Engineer: The target is a Cyanovirin-N domain-containing protein from an unclassified Hypoxylon.

Target sequence: MRLSLCLYTLGCLSGAFAAPGTPATGGGHIATFKESCKRWQVKQDGGNAWLLAYCADGSGGTWSSVLNLNHCIGNDAGRIVARPQGNFANTCRDLHLDAYARMSATCTPGDVSSSLVLNDFIHNDRGALSCFGFRGCGRHSAGCNDKPPGK

Starting minibinder: NEFSEEEIEYAKELLQQTIQVYKETGMSAAAIAVKVLDQLSLRQMKAFRYYLKKNYPILKMIKNKEIRQLIFLLKILLEHFIEEAEEEQQ

Computed backbone of the complex, before any changes:
């Protein structure tokens, strides 16, 4: 059975990455995640923790993006830390993300409560959430990975 | 409910198509969810939210974990997309 062409365009557009507003040198640095994104939330589903935000794309638009925080955060003896491929979500619970982009969690071992300021390591890459070179999924979904590390 | 039978049937068909594309292509569930939702009008998103909410008790019982994850992502992203679209109308 053939689905509508609109849904299959994900496969038809492979390799066409020349988006309007390819990085202008003047615009890529000024805005932080906090300054250029809004409505950030965290949602946990078992061993995945999803950061959602609505981020400016640098060309006058905004996009919803979702990032698996397992690429961004690790658990160091019960304390959450910024760490590429950290895979923290399986050992942490009670995630809360506040209006200042501080995320708290309670983690094993020891049921330790700790927090991180996401703005220190989460970036807005032209409308897509990113950390340490890993891009979240959104309109610019090339190279995104929504599975935990090692999958 | 405020949605016509046709609008609800479209939402049901959209979920079925989304699942089928996911199974056939092996693309990221988050990427497919975003792509589908990005193509909907605000009214279509609201009808889809209504359909998913009404049927979630059954949809949660689907045995395939990857399909359950896709539905979870559709559910959370749909709320996020609707919130943004409503803010833009202000």
């Amino acid at each position: 059975m053939r689905l509508s062409l609109c849904l299959y365009t994900l496969g038809c557009l492979s390799g066409a990455f020349a988006a309007p507003g390819t990085p202008a040198t003047g615009g890529g640095h000024i805005a932080t995640f906090k300054e250029s994104c809004k409505r950030w939330q965290v949602k946990q589903d078992g061993g995945n923790a999803w950061l959602l935000a609505y981020c400016a794309d640098g060309s006058g638009g905004t996009w919803s993006s979702v990032l698996n925080l397992n690429h961004c955060i690790g658990n160091d003896a019960g304390r959450i830390v910024a760490r590429p491929q950290g895979n923290f979500a399986n050992t942490c619970r009670d995630l809360h993300l506040d209006a200042y982009a501080r995320m708290s969690a309670t983690c094993t071992p020891g049921d330790v409560s700790s927090s991180l300021v996401l703005n220190d390591f989460i970036h807005n890459d032209r409308g897509a959430l990113s950390c340490f070179g890993f891009r979240g999924c959104g309109r610019h979904s090339a190279g995104c990975n929504d599975k935990p590390p090692g999958k | 409910n405020e949605f016509s039978e046709e609008e609800i049937e479209y939402a049901k068909e959209l979920l079925q198509q989304t699942i089928q594309v996911y199974k056939e292509t092996g693309m990221s569930a988050a990427a497919i969810a975003v792509k589908v939702l990005d193509q909907l009008s605000l009214r279509q998103m609201k009808a889809f939210r209504y359909y998913l909410k009404k049927n979630y008790p059954i949809l949660k019982m689907i045995k395939n974990k990857e399909i359950r994850q896709l539905i979870f992502l559709l559910k959370i992203l749909l709320e996020h997309f609707i919130e943004e679209a409503e803010e833009e109308q202000q």

Analyst: All structures and binding effects discussed here are computed, not measured.

Engineer: What does A30->G do in the binder's second helix?

Analyst: Predicted binding is unchanged. Alanine packs against target C137 and D146 and makes a backbone hydrogen bond to D146. Glycine keeps only the bond, which needs no side chain, so the methyl group seems to add little. The starting design remains the current lead.

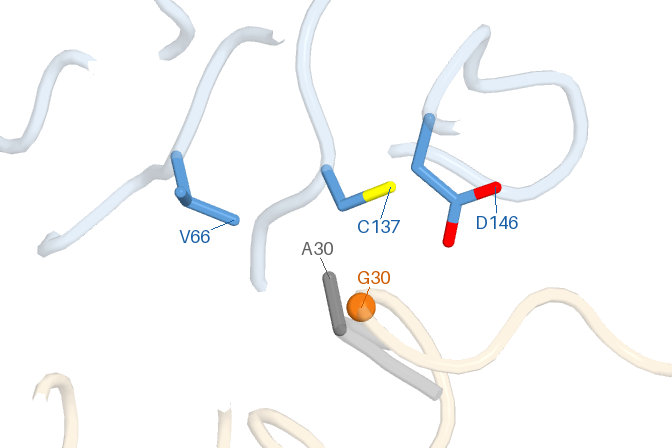
A30->G near target V66, C137 and D146, with the old side chain gray, the new one orange and target residues blue. Here and below, any dashes link polar atoms that lie close in one sampled model; some don't hold up in repeat predictions, and the text doesn't count them.

Engineer: And S28->K, in the loop before that helix?

Analyst: Predicted affinity holds level. Serine's hydrogen bond to target D146 becomes packing and a salt bridge, while binder E87 loses its salt bridge to target K38. Lysine suits the acidic partner, but the exchange brings no net gain.

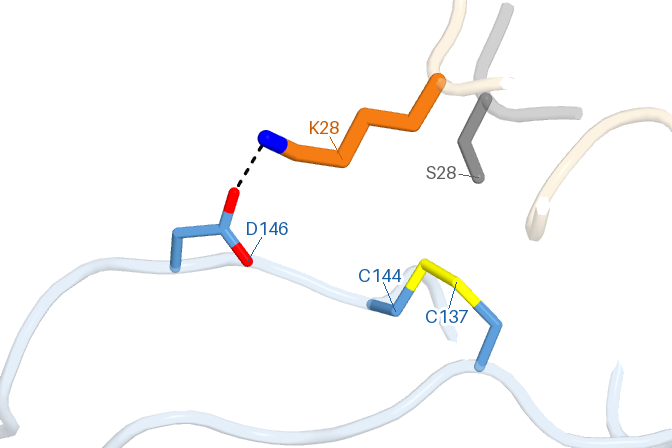
S28->K with target C137, C144 and D146.

Engineer: How does A31->V fare in the second helix?

Analyst: It is predicted to bind about as well as the current lead. Like alanine, the larger valine only grazes target C137, S141 and C144. Contacts elsewhere are both gained and lost, and the change is not kept.

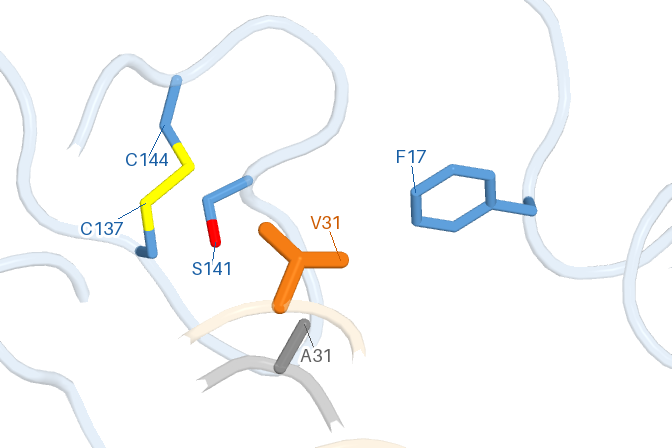
A31->V with target F17, C137, S141 and C144.

Engineer: What about Q20->R in the first helix?

Analyst: Predicted binding stays the same. Neither glutamine nor arginine keeps a steady hold on the target, so the added charge has no evident partner.

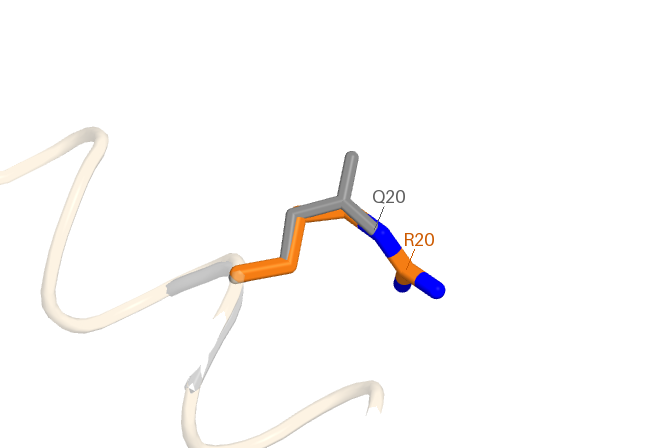
Q20->R, with the old binder laid onto the new pose and no target residue close enough to draw.

Engineer: What happens with K35->R in the second helix?

Analyst: Predicted affinity is unchanged. Lysine brushes target T9, L10 and L13, whereas arginine packs against target L7. The charge is preserved, and the new contact apparently counts for little.

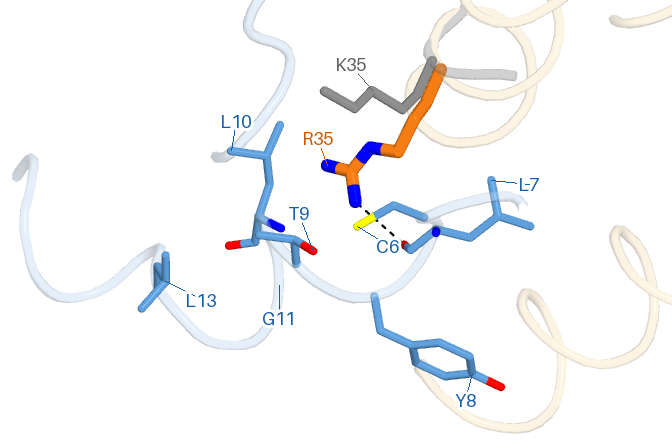
K35->R with target C6 through G11 and L13.

Engineer: And A31->G, back along that helix?

Analyst: Predicted binding is unchanged. Glycine lies loosely by target C137, C144 and D146, no more engaged than alanine. With valine also neutral, this position seems indifferent to modest differences in size.

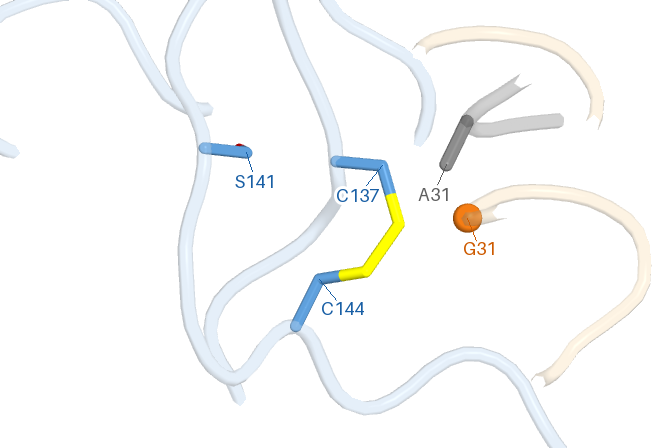
A31->G with target C137, S141 and C144.

Engineer: What does L73->I do in the fourth helix?

Analyst: The variant is predicted to bind much like the current lead. Both side chains rest on target W50, suggesting that either hydrophobic shape suits the ring. Binder A31 gains packing on target S141, and binder E87 loses its salt bridge to target K38.

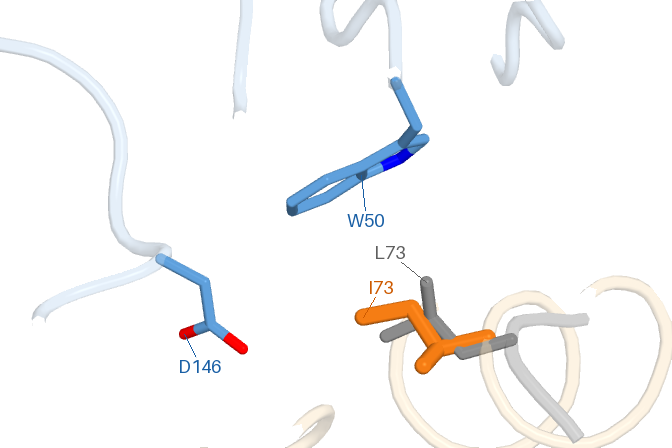
L73->I with target W50 and D146.

Engineer: How about S28->G in the loop?

Analyst: Predicted affinity stays level. Glycine gives up serine's hydrogen bond and only skims target D146 and K147, while the first helix loses contacts with target L3 and Y8. Binder A31 gains a backbone hydrogen bond to D146, which may compensate. Serine stays, though it appears dispensable.

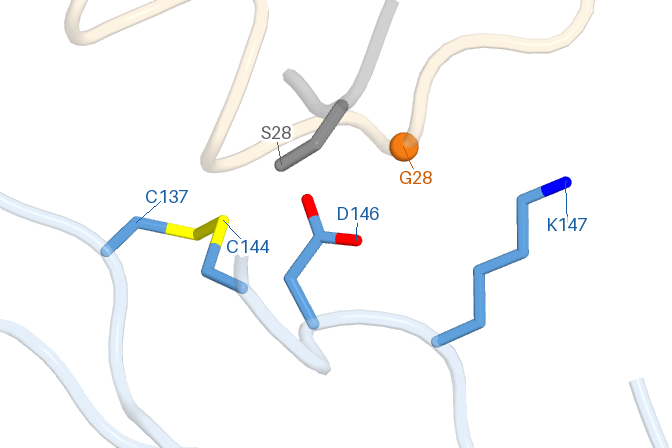
S28->G with target C137, C144, D146 and K147.

Engineer: What comes of Q69->E in the fourth helix?

Analyst: Predicted binding is improved. Glutamine packs on target W50, while glutamate instead hydrogen-bonds to target N48. A carboxylate is a good acceptor for asparagine's amide, which plausibly explains the gain, although a new hydrogen bond from binder D38 to target H140 may contribute. This variant becomes the current lead.

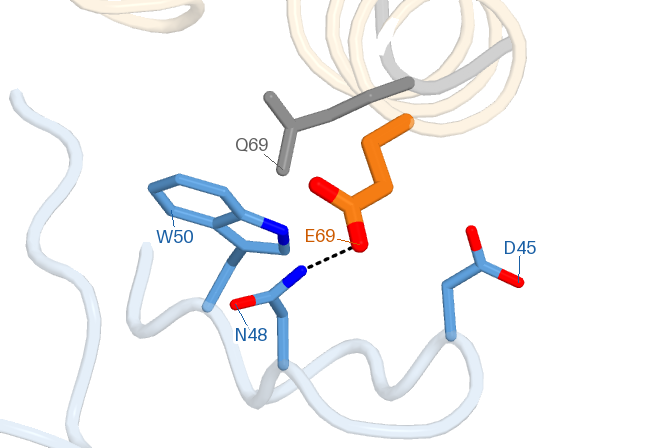
Q69->E with target D45, N48 and W50.

Engineer: On that background, what does M27->F do in the loop after the first helix?

Analyst: Predicted binding is unchanged. Methionine only grazes target K147 in the current lead, while phenylalanine packs against target L13 and A16. Those nonpolar partners suit a ring, but the bond between binder D38 and target H140 disappears, possibly offsetting any benefit. Methionine stays.

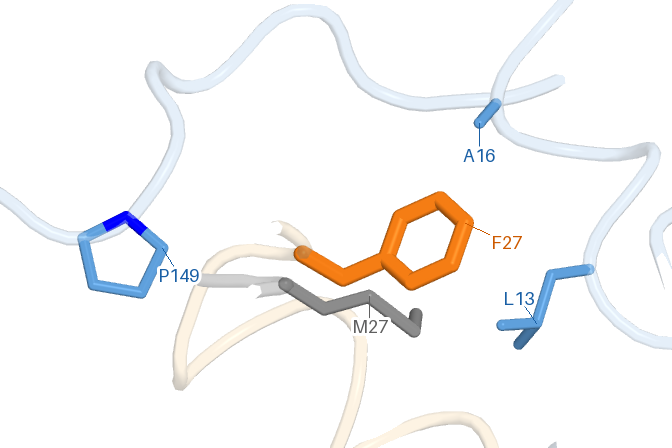
M27->F with target L13, A16 and P149.

Engineer: And E84->L, toward the end of the fourth helix?

Analyst: Predicted affinity rises. Glutamate packs on target Y54, hydrogen-bonds to target S64 and forms a salt bridge with target R139. Leucine gives up those polar contacts and packs across Y54, T62 and W63 on the target's strands, while binder H80 gains a backbone hydrogen bond to S64.

This partly aromatic patch probably prefers a hydrophobic cover to a charge that is costly to strip of water. The current lead now carries Q69->E/E84->L.

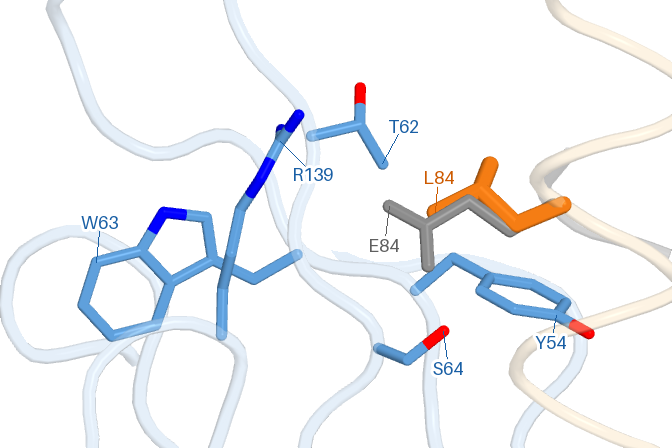
E84->L with target Y54, T62, W63, S64 and R139.

Engineer: What about H80->Q, one helical turn earlier?

Analyst: The variant is predicted to bind more weakly. Histidine packs against target L52, A53, Y54 and S64, with backbone hydrogen bonds to Y54 and S64. Glutamine keeps the L52 and Y54 contacts but loses A53 and S64, and new contacts elsewhere do not make up for it. The flat, rigid ring likely fits across these strands better than a flexible amide, so histidine stays.

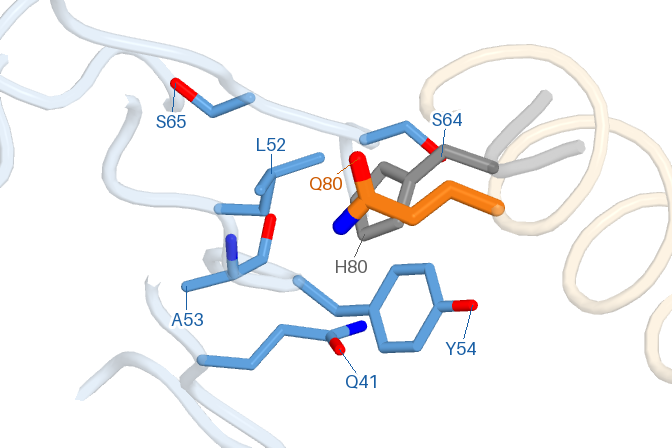
H80->Q with target Q41, L52, A53, Y54, S64 and S65.

Engineer: How does L73->M fare in the same helix?

Analyst: Predicted affinity is about the same. Methionine keeps leucine's packing on target W50 and also reaches target V66, while binder F72 loses touch with target Q44. Together with isoleucine, this suggests that several aliphatic shapes serve equally well. Leucine is retained.

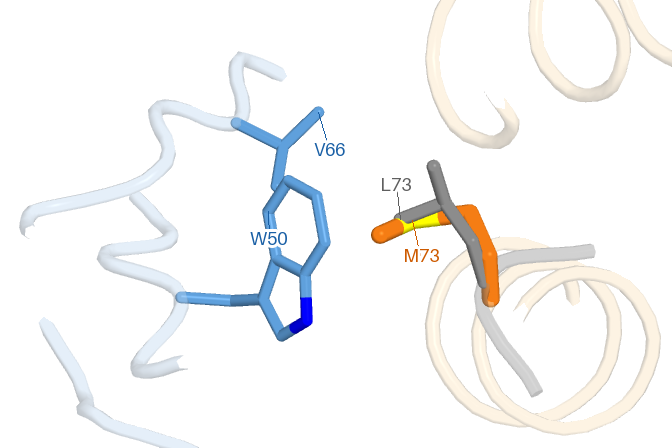
L73->M with target W50 and V66.

Engineer: What does K35->A do in the second helix?

Analyst: Predicted binding is unchanged. Lysine only brushes target S141 in the current lead, and alanine has no lasting contact. Since arginine is also neutral, neither length nor positive charge seems to matter much here.

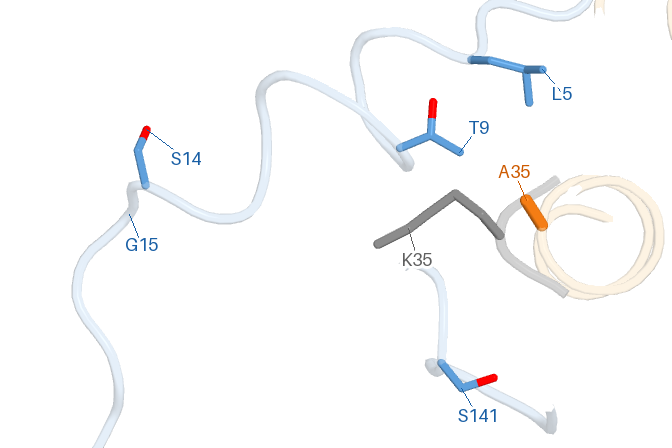
K35->A with target L5, T9, S14, G15 and S141.

Engineer: And Q17->A in the first helix?

Analyst: It is predicted to bind about as well as the current lead. Glutamine packs on target L7, while alanine makes no steady contact. The pose also shifts, and binder I76 loses its packing on target L52. The contacts do not explain why these losses cost so little, and the change is not kept.

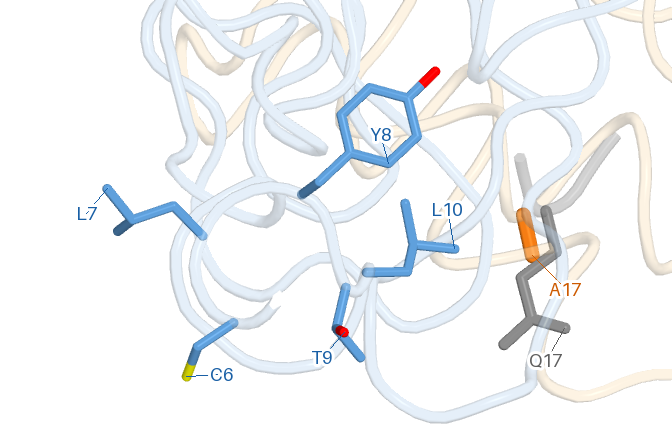
Q17->A with target C6, L7, Y8, T9 and L10.

Engineer: Which design comes out best overall?

Analyst: The one carrying Q69->E/E84->L. It is predicted to bind far more tightly than the starting design, and its interface is modelled with confidence.

Final sequence: NEFSEEEIEYAKELLQQTIQVYKETGMSAAAIAVKVLDQLSLRQMKAFRYYLKKNYPILKMIKNKEIRELIFLLKILLEHFIELAEEEQQ

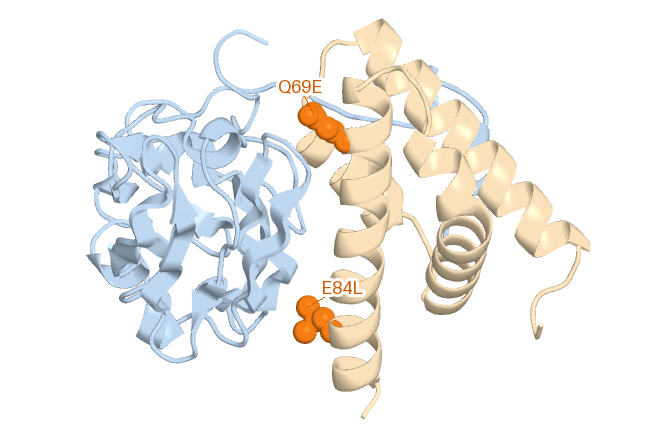
The final complex, with the target pale blue, the binder pale orange and the side chains that differ from the start as orange spheres.

Engineer: What does this target want from a binder?

Analyst: The predictions favor a fourth helix laid along the target's strands. At one end, they prefer glutamate at binder position 69, hydrogen-bonding to target N48. Toward the other, they favor the histidine ring at 80 against target L52, A53, Y54 and S64, and hydrophobic leucine at 84 over target Y54, T62 and W63.

Between them, binder F72, L73, I76 and L77 cover target K43, W50, L52 and V66, with position 73 accepting leucine, isoleucine or methionine. Binder F81 rests on target S64, and binder E83 and E87 pair with target R39. Apart from L73, these supporting residues are not varied, so their roles are inferred from contacts alone.

The loop and second helix touch the target around C137, D146 and K147, but the changes tried there and in the first helix leave predicted affinity level. The predictions argue against glutamine at 80, against keeping glutamate at 84 for its polar bonds, and against assuming that an extra contact at the edge of the interface means tighter binding.